Biochemist: How does a nanobody grip a mostly helical surface where greasy side chains lie among charged and polar ones? It has to cover the first kind without leaving the second short of partners. Our target is a TerB family tellurite resistance protein from a Sphingobacteriaceae bacterium.

The target sequence is: MFRKDYLQRQFEEFGKVLATILGFKKSGDMQSFENEIEKAVKTFTALELDALLKMDLESFEKMVKHNETLRPDQIKILADLFYERSFVFDKQEQAEDMKDMLSRAYFLYKRYTQELTANEFNLEVNYRLQMITEIIHQPNLQ

The starting nanobody is: QVQLVESGGGLVQAGGSLRLSCAASGSISSIIVSGWYRQAPGKQRELVAAILHGGRLKYADSVKGRFTLSRDNAKNTVYLQMNSLKPEDTAVYYCNVWAGRDYWGQGTQVTVSS

Structure prediction before any mutation:
């Protein structure tokens, strides 16, 4: 009961934050976009964005795979933030940065799917998992 | 720490077949994407075939219907069955594995004579 009310408030608050982030991206306000993502990571997961980004990919994957403190909703929130952040990189000139961020989002989404029993909530996440591997392995990103 | 070793290349007549193997050795976390690229002299490296997330297969248009990609997860090995080979398939074939970052093999030469 008590945890369910908390999760519902988290879901509603993140929905508003994500809409704000996407609005900044659409308008081209990249400083506000970055600031709001950093704030959202801290607010919803208690983690620091810069600390996460300083991990190499192998360390990040291990942290995600073995993490026992984040709830599944927090894992999804972090994945959504990393996914959206990946598309601020120019895919021709900053392909490695985009690929790195998409890889981090991939590990988080994959972990999230392992926390669920059915796939009815996973349609968006499964689509994103497929699309990430499509994006990373297109010739213009090599 | 991770090494990919290609094998199975060689010289073959047009219309013939070859099977390439790529064995991964060393410590690797999870193979998410695996596949083959090729590079002919003076050309850019191009995708030939990949196994993407969920086992989804992607082939270059030039090889569809002729090449078949498969993977044996127990052996950490990726295979490319190449049938109906053409002189245009002559290239160095490189194995690629993506497990959060790219790993590449050293290449195996495939030469298709007319």
């Amino acid at each position: 009961m008590f945890r369910k009310d908390y999760l519902q408030r988290q879901f509603e608050e993140f929905g508003k934050v994500l809409a704000t982030i996407l609005g900044f991206k659409k308008s081209g306000d990249m400083q506000s976009f970055e600031n709001e993502i950093e704030k959202a990571v801290k607010t919803f997961t208690a983690l620091e964005l810069d600390a996460l980004l300083k991990m190499d990919l192998e360390s990040f994957e291990k942290m995600v795979k073995h993490n026992e403190t984040l709830r599944p909703d927090q894992i999804k929130i972090l994945a959504d933030l990393f996914y959206e952040r990946s598309f601020v990189f120019d895919k021709q000139e900053q392909a490695e940065d985009m690929k790195d961020m998409l890889s981090r989002a991939y590990f988080l989404y994959k972990r999230y799917t392992q926390e669920l029993t059915a796939n009815e909530f996973n349609l968006e996440v499964n689509y994103r998992l497929q699309m990430i591997t499509e994006i990373i392995h297109q010739p213009n990103l090599q | 720490q991770v090494q990919l070793v290609e094998s199975g290349g060689g010289l073959v007549q047009a219309g013939g077949s070859l099977r390439l193997s790529c064995a991964a050795s060393g410590s690797i976390s999870s193979i998410i994407v695996s596949g083959w690229y090729r590079q002919a002299p003076g050309k850019q490296r191009e995708l030939v075939a990949a196994i993407l997330h969920g086992g989804r297969l992607k082939y270059a248009d030039s090889v569809k219907g002729r090449f078949t990609l498969s993977r044996d997860n127990a052996k950490n090995t990726v295979y490319l069955q190449m049938n109906s080979l053409k002189p245009e398939d002559t290239a160095v074939y490189y194995c690629n594995v993506w497990a959060g970052r790219d790993y590449w093999g050293q290449g195996t030469q495939v030469t298709v004579s007319s």

Structural biologist: Every structure and effect on binding here is a computational call, not a measurement. Numbering runs sequentially along each chain, without an antibody scheme. The starting nanobody, our first working design, has no reliable pose on the target.

Biochemist: Say we engineer G54L into the binder's CDR2. Gain, loss or no real change?

Structural biologist: A predicted loss. Leucine adds bulk and restricts a flexible backbone, but neither version docks convincingly, so no contact explains the result.

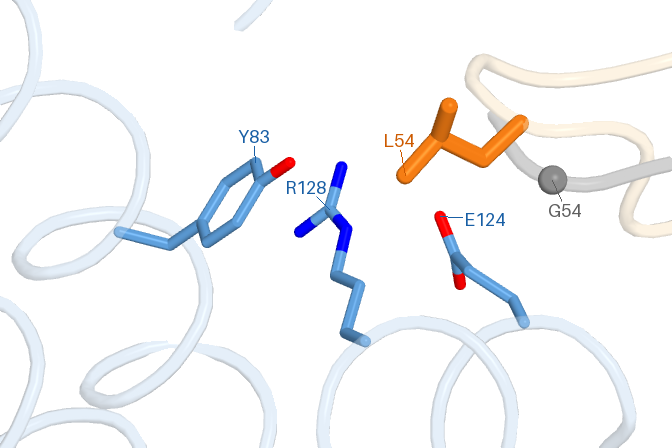
G54L near target Tyr83, Glu124 and Arg128, with the old side chain gray, the new one orange and target residues blue. Here and below, any dashes link polar atoms that lie close in one sampled model; a bond that most other predictions lack is treated as absent in the text.

Biochemist: Is H53F, next door, likely to harm binding?

Structural biologist: Yes, it is predicted to. The ring loses its hydrogen-bonding nitrogens, though with both poses uncertain I can't name a lost partner.

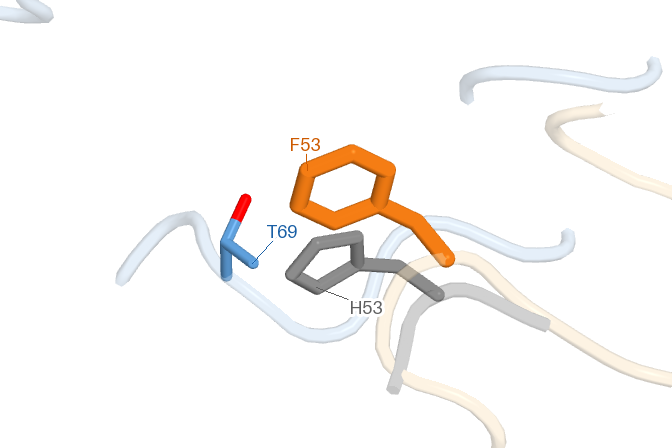
H53F with target Thr69.

Biochemist: Up, down or flat after I28T/V33S/G54L, which spans CDR1 and CDR2?

Structural biologist: Up, in the prediction, and a definite pose appears. The binder's Ser33 hydrogen-bonds to target His137, which valine's side chain could not do. Leu54 only grazes target Asn126, and Thr28 has no consistent partner. The serine is a plausible cause, but it isn't tested alone. This mutant becomes the working design.

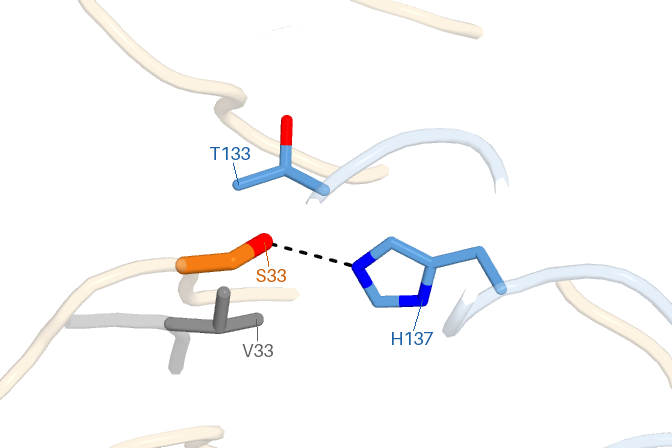
V33S with target Thr133 and His137.

Biochemist: Which direction does binding move with I32Y/S33G/D102N, in CDR1 and CDR3?

Structural biologist: Sharply downward, as modelled, with no dependable pose. In the working design, Ile32 rests against target Tyr106 and Phe107, Ser33 bonds to His137, and Asp102 forms a salt bridge with Lys99. The mutant enlarges the first, removes the hydroxyl of the second and neutralizes the third, so any could be responsible.

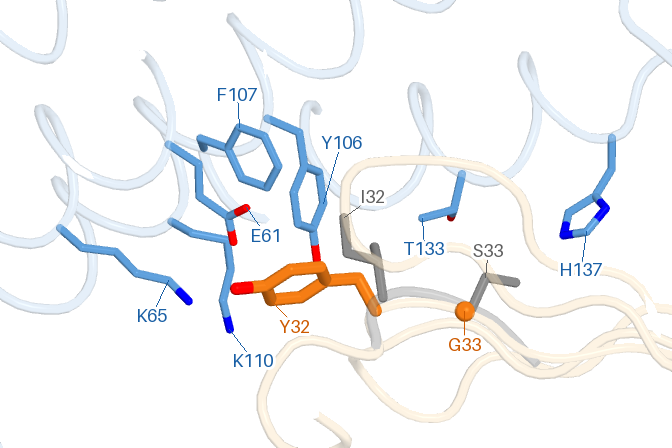
I32Y and S33G with target Tyr106, Phe107, Thr133 and His137.

Biochemist: Does H53F favour or disfavour binding in this background?

Structural biologist: It is predicted to disfavour it strongly. His53 hydrogen-bonds to target Tyr106 and Asn126 while lying against Leu129 and Gln130. Phenylalanine offers a ring without those polar links, which probably explains why the docking becomes uncertain.

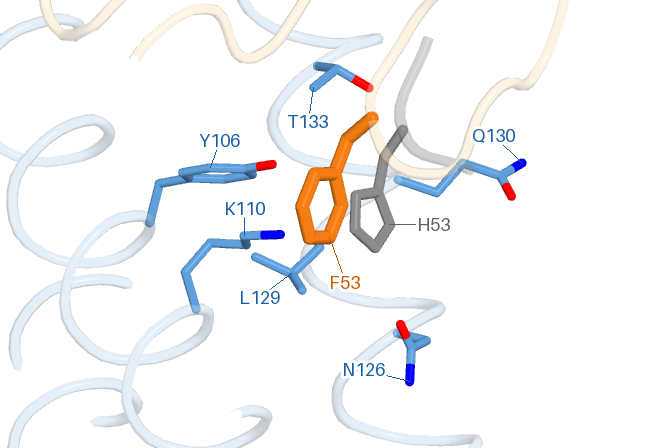
H53F with target Tyr106, Asn126, Leu129 and Gln130.

Biochemist: With I32T alone, does the binder become less sticky?

Structural biologist: Yes, much less by prediction, and no clear pose remains. Threonine keeps isoleucine's branching but is smaller and polar, so it presumably covers the target's Tyr106 and Phe107 rings poorly.

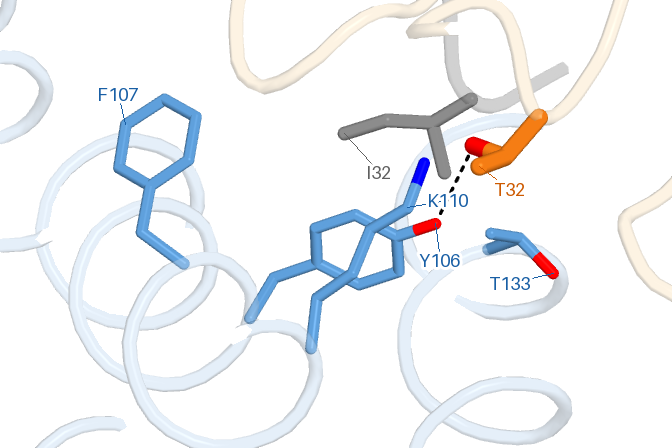
I32T with target Tyr106, Phe107, Lys110 and Thr133.

Biochemist: Suppose we put W98R into CDR3. Gain, loss or no change?

Structural biologist: A large predicted loss. Trp98 sits against target Ser103, Ile132 and Ile136, whereas the arginine mutant finds no settled position. A positive charge is probably unwelcome beside two isoleucines.

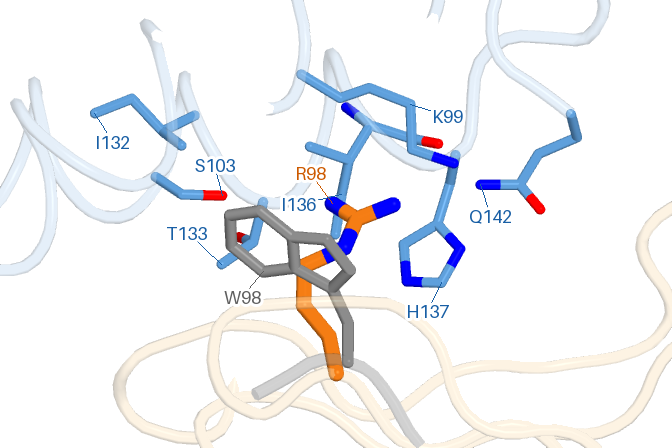
W98R with target Lys99, Ser103, Ile132 and Ile136.

Biochemist: Is S33V/R56K/W98F, with a substitution in each CDR, likely to be harmful?

Structural biologist: Yes, it is expected to weaken binding, and the pose becomes doubtful. Valine cannot keep Ser33's bond to target His137, lysine replaces the arginine lying against Gln130, and phenylalanine shrinks the ring on the isoleucines. This mutant alone can't separate those effects.

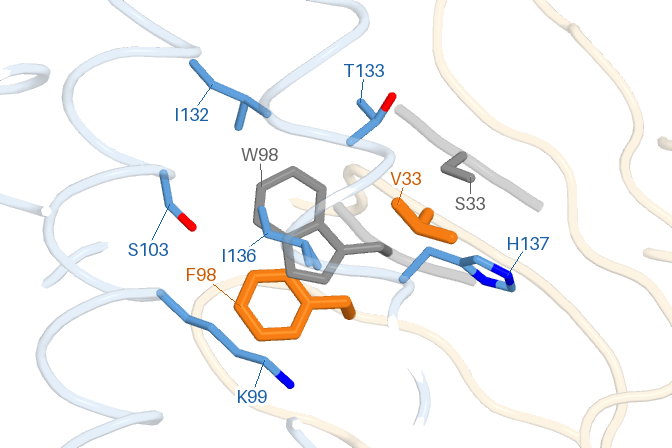
W98F and S33V with target Ile132, Thr133, Ile136 and His137.

Biochemist: And W98F by itself: up, down or flat?

Structural biologist: Far up, computationally, so it joins the working design. Phe98 keeps target Ile136 and trades Ser103 and Ile132 for Lys99. I infer that a smaller, wholly nonpolar ring fits better. The previous loss then points to S33V, R56K or the combination.

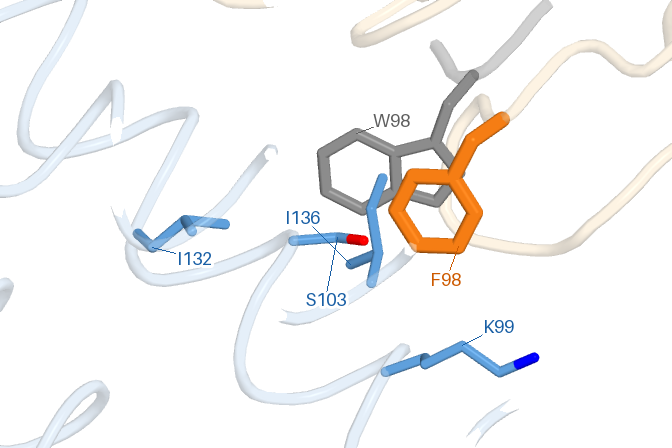
W98F with target Lys99, Ser103, Ile132 and Ile136.

Biochemist: Which way does binding move with S30D, in CDR1?

Structural biologist: Strongly upward in the model, and we carry it forward. Ser30's hydrogen bond to target Glu61 gives way to a backbone bond from Asp30 to Tyr106, and the nanobody shifts. Its Ser29 backbone now bonds to Lys110, while Ile32 leaves Phe107 and gains Leu129 and Thr133. His53 gives up its bond to Tyr106, and Asp102 escapes the like charge of target Glu96. Repulsion between Asp30 and Glu61 may prompt the move, and the benefit seems to come from the whole rearrangement.

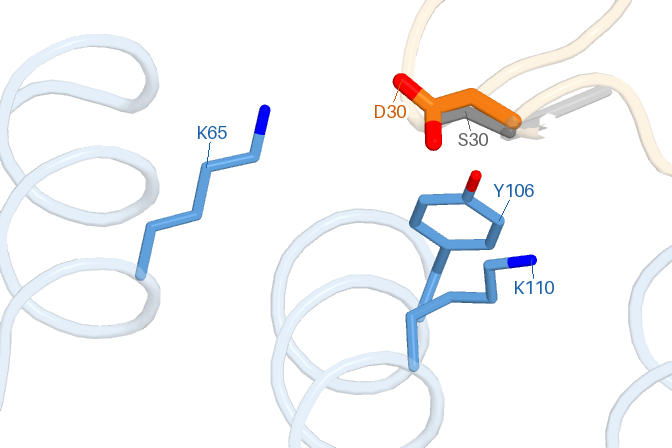
S30D with target Lys65, Tyr106 and Lys110.

Biochemist: Does A50R, in CDR2, favour or disfavour binding?

Structural biologist: It heavily disfavours predicted binding, leaving no trustworthy pose. Ala50's methyl group touches target His137, and so close an approach probably leaves no room for a long, charged side chain.

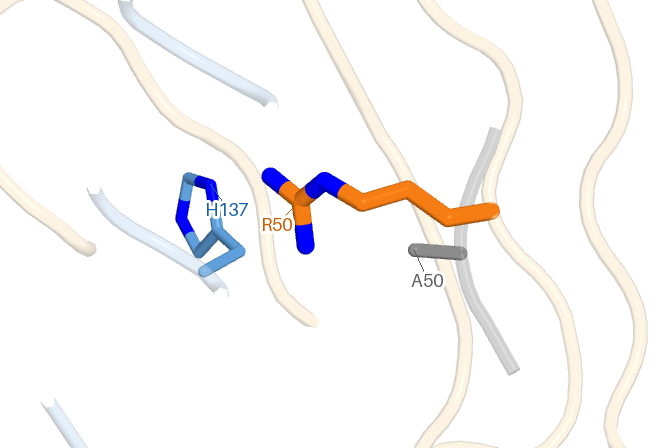
A50R with target His137.

Biochemist: Does L52V/L54F/G100R, across CDR2 and CDR3, make the binder less sticky?

Structural biologist: Yes, far less in the calculation, and the docking is unresolved. Leu52 lies along target Gln130, Thr133 and Glu134. Leu54 now covers Asn126 and Gln130, with a backbone bond to the latter, and Gly100's backbone bonds to Ser103. Valine may fall short, or either larger residue may crowd the surface; I can't tell which.

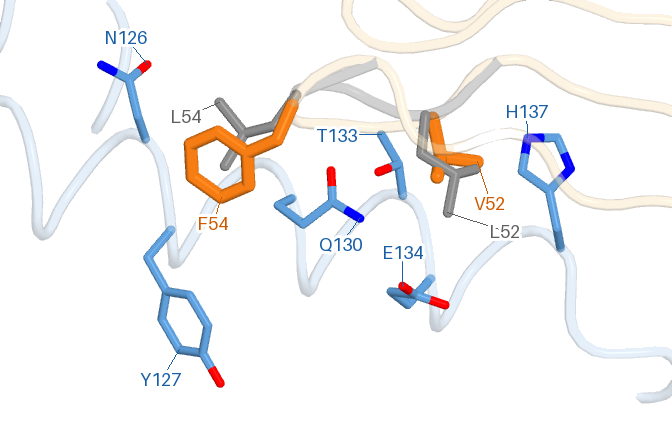
L54F and L52V with target Asn126, Gln130, Thr133 and Glu134.

Biochemist: Say we introduce only L54W. Gain, loss or no change?

Structural biologist: A large computed loss, although it still docks. Trp54 reaches target Leu123, Asn126 and Tyr127, but the backbone bonds from binder positions 53 and 54 to Gln130 both disappear. The big ring seems to pull the loop off its anchor, and the new packing doesn't compensate.

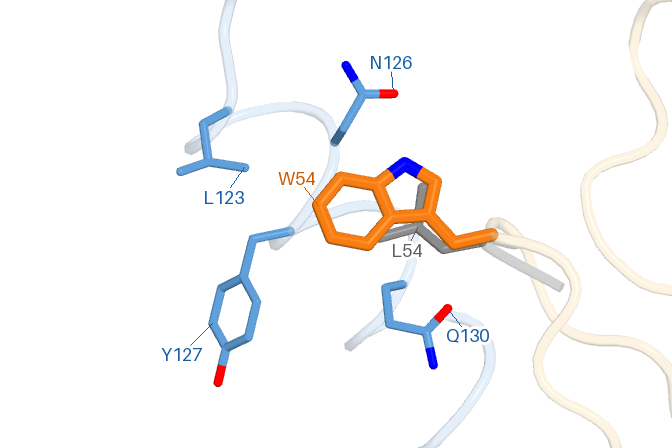
L54W with target Leu123, Asn126, Tyr127 and Gln130.

Biochemist: Is D102P, in CDR3, likely to hurt?

Structural biologist: Yes, badly, the prediction says, with no secure pose left. Proline removes the salt bridge to target Lys99 and also constrains the backbone. Either could matter.

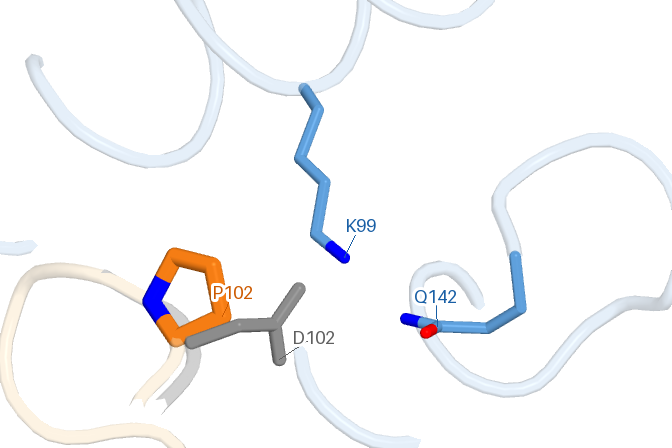
D102P with target Lys99 and Gln142.

Biochemist: Up, down or flat after D30Q/F98W/G100Q, in CDR1 and CDR3?

Structural biologist: Predicted binding goes far down, and the placement is uncertain. The mutant neutralizes Asp30, whose backbone holds target Tyr106, enlarges the ring now against Tyr106 and Ile136, and adds a side chain where Gly100 meets Ser103. Tryptophan's earlier showing makes it a suspect, but the others may contribute.

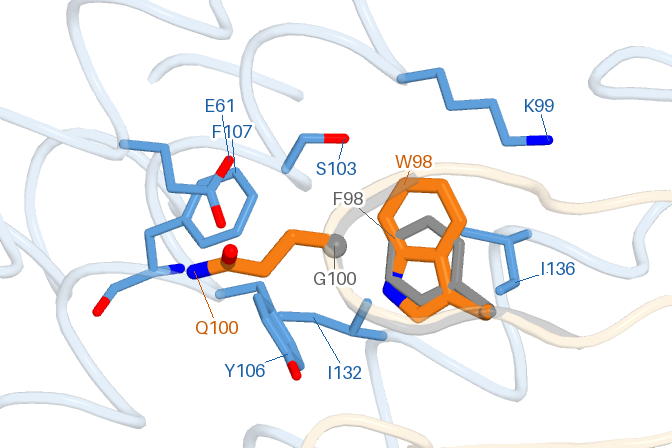
F98W and G100Q with target Ser103, Tyr106, Ile132 and Ile136.

Biochemist: So which design is best overall?

Structural biologist: The one carrying I28T/S30D/V33S/G54L/W98F. Its predicted binding is far better than the start's, and its interface is modelled with confidence.

Its sequence is: QVQLVESGGGLVQAGGSLRLSCAASGSTSDIISSGWYRQAPGKQRELVAAILHLGRLKYADSVKGRFTLSRDNAKNTVYLQMNSLKPEDTAVYYCNVFAGRDYWGQGTQVTVSS

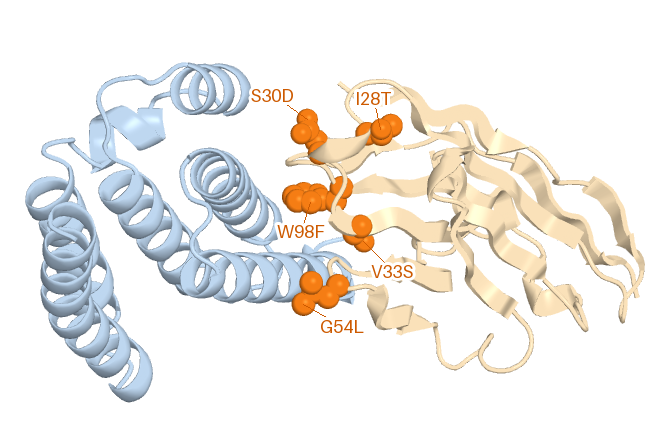
The final complex, with the target pale blue, the binder pale orange and side chains that differ from the start as orange spheres.

Biochemist: What does this target want from a binder?

Structural biologist: The predictions favour moderately sized nonpolar side chains on its greasy patches: binder Ile32 on target Tyr106, Leu129 and Thr133, and Phe98 on Tyr106 and Ile136. Polar partners sit alongside, with His53 bonding to target Asn126 and Ser33 to His137. That histidine also meets the small Ala50 and the framework's Tyr37 and Leu47, the last two untested.

Backbone bonds appear to fix the loops, from binder Ser29 to target Lys110, Asp30 to Tyr106, His53 and Leu54 to Gln130, and Gly100 to Ser103. Aspartate is favoured at 30, and Leu52 adds packing. Salt bridges pair binder Arg56 with target Glu134, Arg101 with Glu61 and Asp102 with Lys99.

The predictions argue against threonine at 32, arginine at 50 or 98, phenylalanine at 53, tryptophan at 54 or 98, and proline at 102. Replacing Gly100 is suspect too, though it only changes alongside other substitutions.